Scientist: What surface of the target does the binder cover?

Colleague: A largely helical patch on subunit IIA of a bacterial PTS cellobiose transporter, with both hydrophobic and charged side chains. Nothing here is measured: all structures and outcomes are computed predictions.

Scientist: The target sequence is MDIDQAACTIIANAGDSKADSFSAISEAAEGRFKEASAFLTSSTEKLLKAHEVHTQLLVQEANAEELAMKFILVHASNHLAVSEISREFAEVIVNLYKEVKKQ

The starting minibinder, 76 residues long, is SEAEEILEAAKEAARRAIEIFRESDGSEEDVIKVIVFILREFYKLMEQAEKHGFSDEEITRLALKFLRDIKEELNQ

Co-folded model of the target and the binder:
């Protein structure tokens, strides 16, 4: 697989996931919880896609000796980790807004 | 283990904050206070894990578990 294209795919999907996570928070702040849930689901779907490509890169990295591939993989992995944490924080925040809006 | 102890200490602090929030009027100010408190506990957990020599991957996994467990507390 083209390493640069795979890393870009991971970073793009991780970025889209992060954007969806923030959209979920915005919708929850306005009391639109169905919309917030849909954004959290979309965020998860993008993370799953990024993880699939990331796993393929991990397998390819294990068989390669190129140092440049290892740097690209670390960069993609960092974006993925940030997006995963962002998604979980977004759900916590959505749940807190649900508690407030029940009043 | 040290990881379990670090995690449980953070969860206990967050659980108390959630209980106080649920007994409050539930204003937007109260939401912000709970978010700030949870962020502080999140950073404390990461600092404790780093202090004990956990790798970046182990710290991320522990941080994600903390957030997931807090999510479950809020769904009860």
């Amino acid at each position: 697989m083209d390493i640069d294209q795979a890393a870009c795919t991971i970073i793009a999907n991780a970025g889209d996931s992060k954007a969806d996570s923030f959209s979920a928070i915005s919708e929850a702040a306005e009391g639109r919880f169905k919309e917030a849930s849909a954004f959290l689901t979309s965020s998860t779907e993008k993370l799953l896609k990024a993880h699939e490509v990331h796993t393929q890169l991990l397998v390819q990295e294990a068989n390669a000796e190129e140092l440049a591939m290892k740097f690209i993989l670390v960069h993609a992995s960092n974006h993925l980790a940030v997006s995963e944490i962002s998604r979980e924080f977004a759900e916590v925040i959505v749940n807190l807004y649900k508690e407030v809006k029940k009043q | 283990s040290e990881a379990e102890e670090i995690l449980e200490a953070a969860k206990e602090a967050a659980r108390r904050a959630i209980e106080i929030f649920r007994e409050s009027d539930g204003s937007e100010e109260d939401v912000i206070k709970v978010i700030v408190f949870i962020l502080r506990e999140f950073y404390k957990l990461m600092e404790q894990a780093e202090k004990h020599g956990f790798s970046d991957e182990e710290i991320t996994r522990l941080a994600l578990k903390f957030l997931r467990d807090i999510k479950e507390e809020l769904n009860q």

Each round makes replacements in the parent sequence, the best design so far. How does R22Y/G26Y compare with the start in affinity?

Colleague: It matches closely in the prediction and is not kept. The tyrosines sit in binder helix 1 and the following loop, but neither design docks reliably enough to assign contacts.

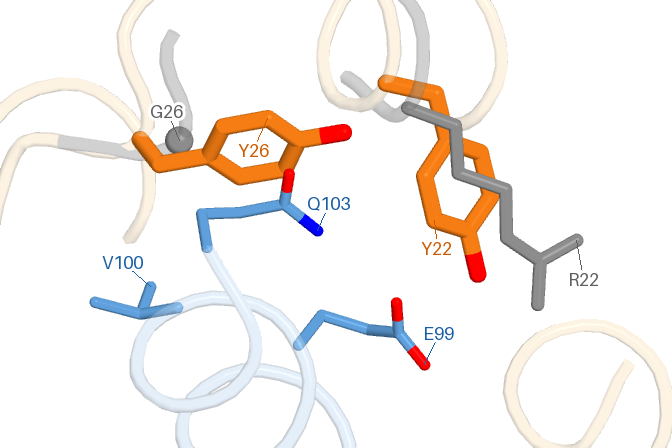
R22Y/G26Y, with old side chains gray, new ones orange, and target Glu99, Val100 and Gln103 blue. Throughout, dashed lines are the polar contacts of just the one model drawn; the description keeps to bonds found in a majority of the models.

Scientist: If the binder carried R22E/S27A, would binding get stronger?

Colleague: No, it is predicted to weaken. Helix 1 reverses a charge and the loop loses a hydroxyl, but without a dependable pose the cause is unclear.

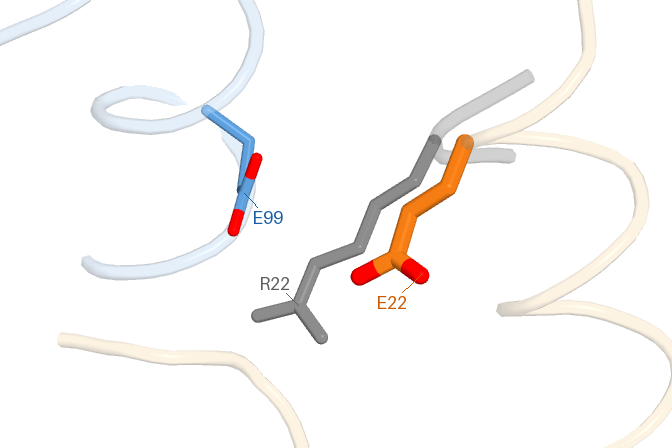
R22E with target Glu99.

Scientist: Does L74A make the binder less sticky?

Colleague: Yes, less sticky, as modelled. Helix 3 loses hydrophobic bulk, and its placement stays uncertain.

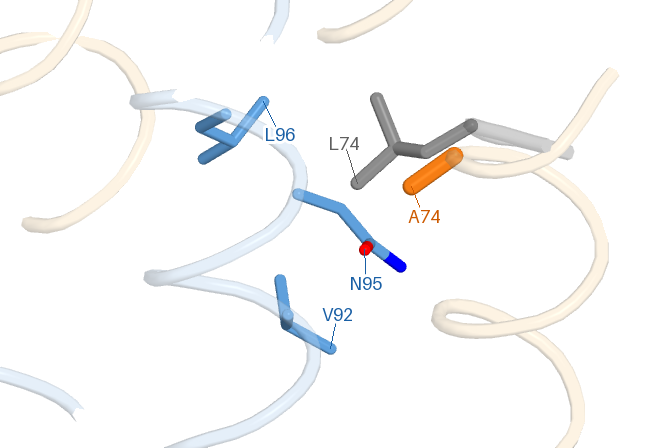
L74A with target Val92, Asn95 and Leu96.

Scientist: Does F42W hurt binding?

Colleague: No, predicted binding is essentially unchanged. A larger aromatic ring on helix 2 leaves the docking unresolved.

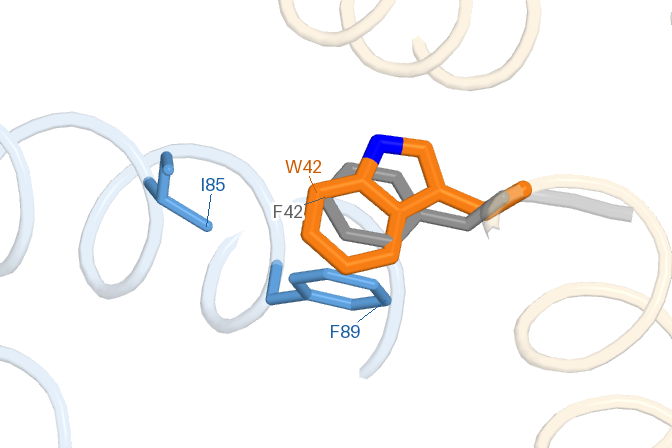
F42W with target Ile85 and Phe89.

Scientist: Does R68K favour binding or disfavour it?

Colleague: Neither, the prediction suggests. This helix 3 replacement preserves the positive charge, and no clear pose emerges.

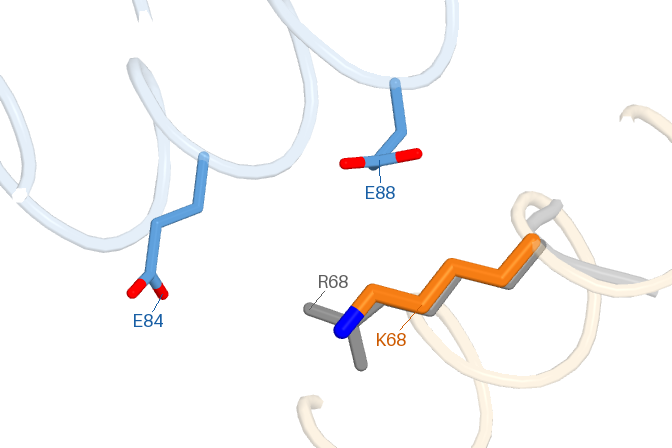
R68K with target Glu84 and Glu88.

Scientist: How does E28V/V31R compare with the parent sequence?

Colleague: Its computed affinity falls short. Helix 2 loses an acid and gains a long, basic side chain, but no trustworthy contacts show which matters.

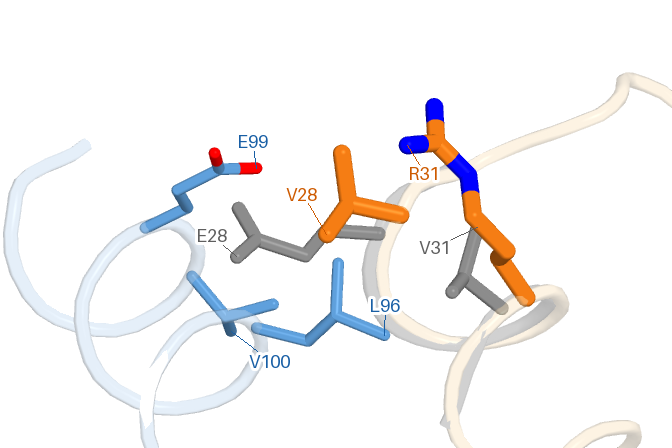
E28V/V31R with target Leu96, Glu99 and Val100, the old binder overlaid on the new pose.

Scientist: Would F21N/K71M strengthen binding?

Colleague: No, it is expected to weaken, so the start remains the parent sequence. Helix 1 loses an aromatic ring and helix 3 a charge. With docking still uncertain, neither can be singled out.

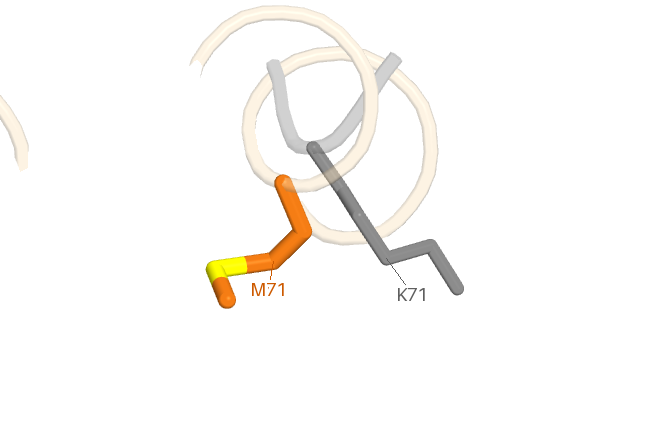
K71M, the old binder overlaid on the new pose, with no target residue near enough to draw.

Scientist: With I35A, does the binder become less sticky?

Colleague: No, it is predicted to be stickier, and this becomes the parent sequence. A well-defined pose appears, with Ala35 on binder helix 2 grazing target Phe89, Ile93 and Leu96. Branched isoleucine probably holds the helix off this hydrophobic patch, whereas alanine's methyl group lets it approach.

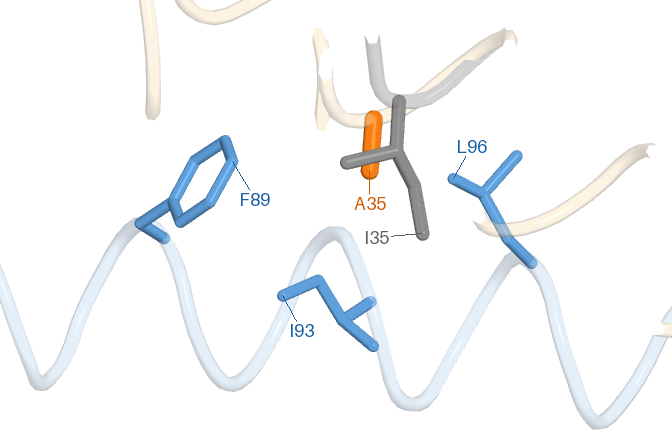
I35A with target Phe89, Ile93 and Leu96.

Scientist: Does E2K hurt binding?

Colleague: No, modelled binding hardly moves, and the replacement is dropped. Neither residue at this helix 1 position keeps contact with the target. Elsewhere, binder Arg68 gains a salt bridge to target Glu84, without evident benefit.

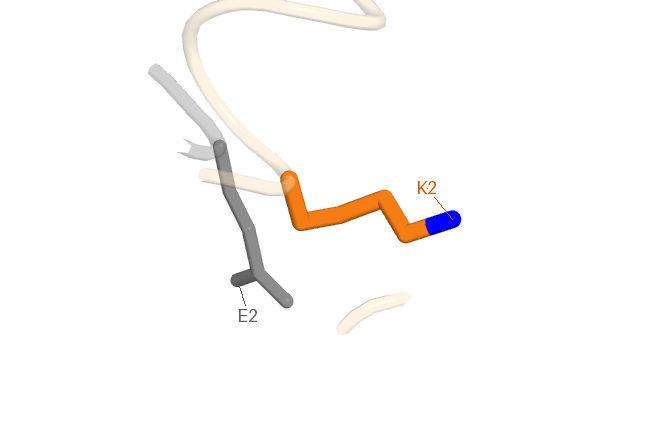
E2K, with no target residue near enough to draw.

Scientist: Does G26F favour binding or disfavour it?

Colleague: Neither, as computed, so the parent sequence stands. In the binder's loop, Gly26 only brushes target Val100, while Phe26 rests against Leu96, Glu99 and Val100. Binder Phe21 loses its packing on those same residues, so one ring may simply substitute for another. The salt bridge from binder Arg68 to target Glu84 appears here too.

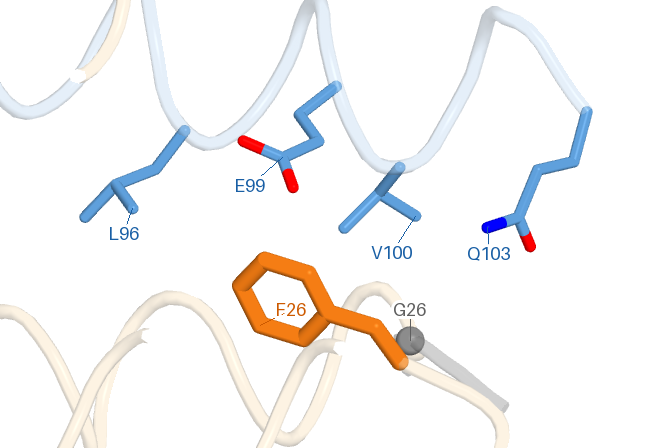
G26F with target Leu96, Glu99, Val100 and Gln103.

Scientist: How does A35R/L74A compare in affinity?

Colleague: It falls far short in the prediction and loses the defined pose. Arginine likely forces bulk and charge against the hydrophobic patch where alanine fits. Shortening binder Leu74 also removes a side chain that lies against target Val92, Asn95 and Leu96. Both may contribute.

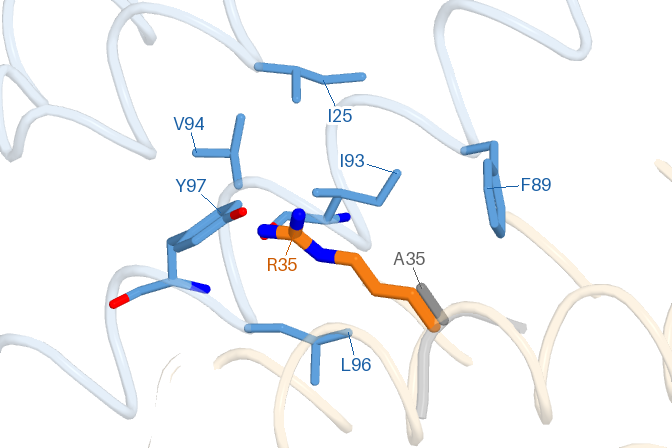
A35R overlaid on the earlier pose, with target residues including Phe89, Ile93, Leu96 and Tyr97.

Scientist: If the binder carried G26F/F42L, would binding get stronger?

Colleague: Yes, it is predicted to strengthen, and both replacements carry forward. Binder Phe26 again takes over from Phe21. On helix 2, Leu42 only skims target Ile85, where Phe42 sits snugly in the parent sequence. Meanwhile, binder Thr60, Ala63 and Leu64 gain packing against target Ala81, Ile85 and Glu88, respectively. Since G26F alone is neutral, F42L seems decisive in this pairing, perhaps by making room for helix 3.

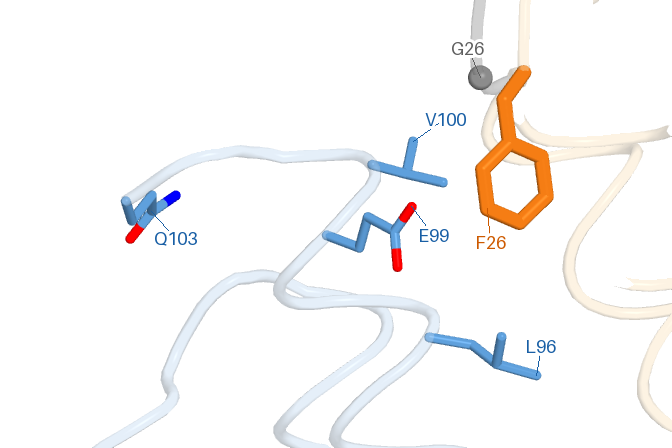
G26F with target Leu96, Glu99, Val100 and Gln103.

Scientist: Does V31G/L74Y make the binder less sticky?

Colleague: Yes, far less sticky in the model, and the docking becomes uncertain. In the parent sequence, binder Val31 nestles against target Leu96, Tyr97 and Val100, and binder Leu74 also meets Leu96. Glycine removes packing and can loosen a helix, while tyrosine may be too large. This round cannot separate those effects.

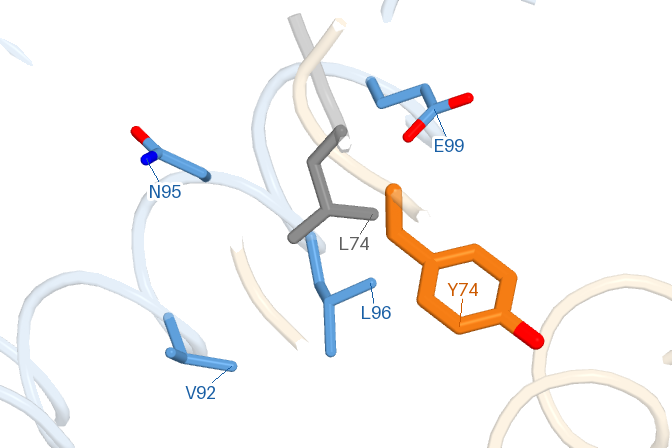
L74Y with target Val92, Asn95, Leu96 and Glu99.

Scientist: Does Y43Q/D56N hurt binding?

Colleague: No, it helps predicted binding, and both replacements stay. Binder positions 43, in helix 2, and 56, in helix 3, make no lasting target contact before or after, so the contacts do not explain the gain.

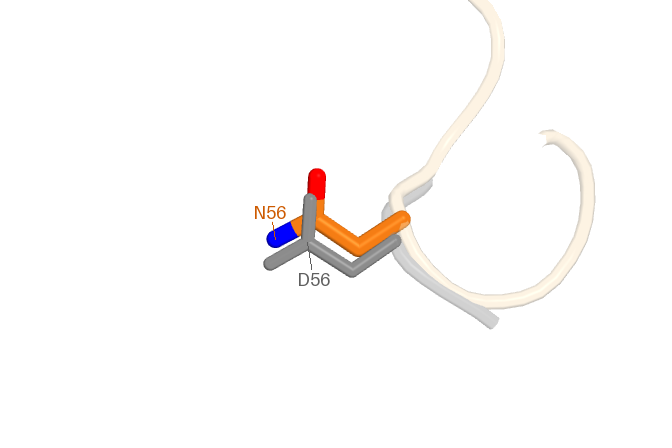
D56N, with no target residue near enough to draw.

Scientist: Does E2K/N75A favour binding or disfavour it?

Colleague: Neither, by the prediction, and the pair is set aside. Binder position 2 stays off the interface. On helix 3, Ala75 loses Asn75's faint contact with target Asn95, which seems dispensable.

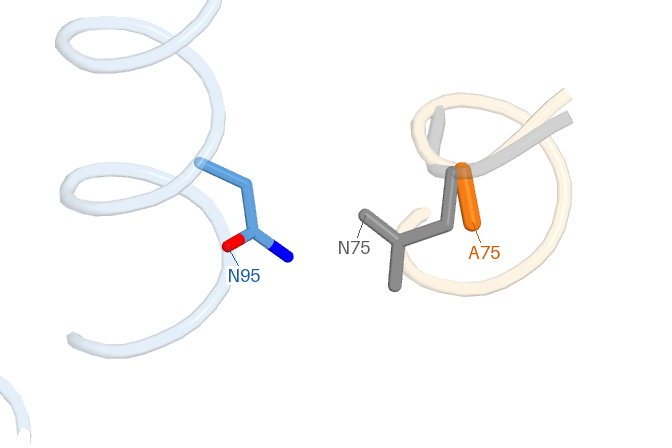
N75A with target Asn95.

Scientist: How does L39Q compare with the parent sequence?

Colleague: It outperforms it in computed affinity and is kept. On binder helix 2, both Leu39 and Gln39 lie against target Phe89. Glutamine may preserve that packing through its methylene groups while offering its amide to water, though the contacts alone do not explain the improvement.

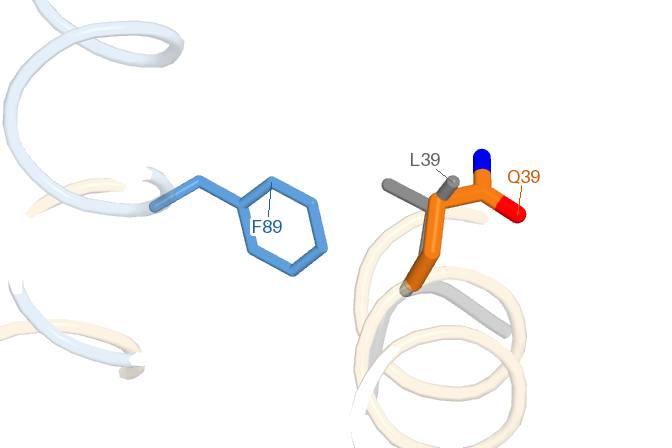
L39Q with target Phe89.

Scientist: Which design is best overall?

Colleague: The one carrying G26F/I35A/L39Q/F42L/Y43Q/D56N, predicted to bind far better than the start, with a confidently modelled interface. Its sequence is SEAEEILEAAKEAARRAIEIFRESDFSEEDVIKVAVFIQRELQKLMEQAEKHGFSNEEITRLALKFLRDIKEELNQ

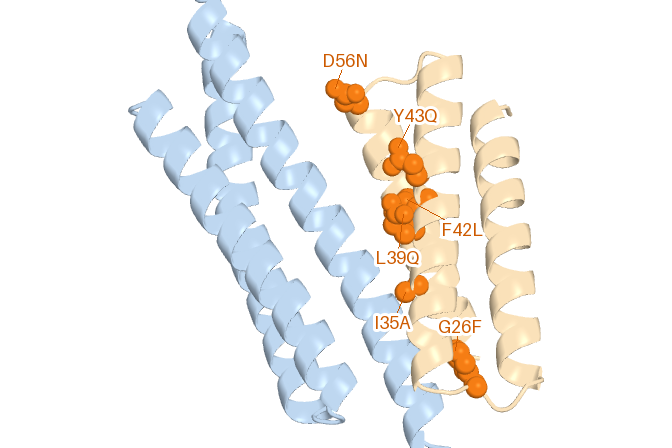
The final complex, with the target pale blue, the binder pale orange, and side chains that differ from the start as orange spheres.

Scientist: What does this target want from a binder?

Colleague: The predictions favour close packing over its hydrophobic strip. On binder helix 2, that means a small Ala35 against target Ile93, Val31 and Val34 against Leu96, and Ile38 and Gln39 against Phe89. Leucine is preferred to phenylalanine at binder position 42, at least with Phe26 covering target Glu99 and Val100.

Helix 3 adds mostly aliphatic packing: binder Thr60 meets target Ala81, Ala63 and Leu64 meet Ile85, Leu67 meets Phe89, Ile70 meets Val92, and Leu74 meets Leu96.

Complementary charges line the edges. Binder Arg22 pairs with target Glu99, Glu28 with Lys101, Arg68 with Glu88, and Lys71 with Glu88 and Glu91, despite the target's nearby Arg87. No round isolates the value of these salt bridges.

The predictions argue against bulk at binder position 35 and against trimming Leu74. On evidence from paired replacements only, they also discourage glycine or arginine at 31, tyrosine at 74, and giving up the charges at 22, 28 and 71.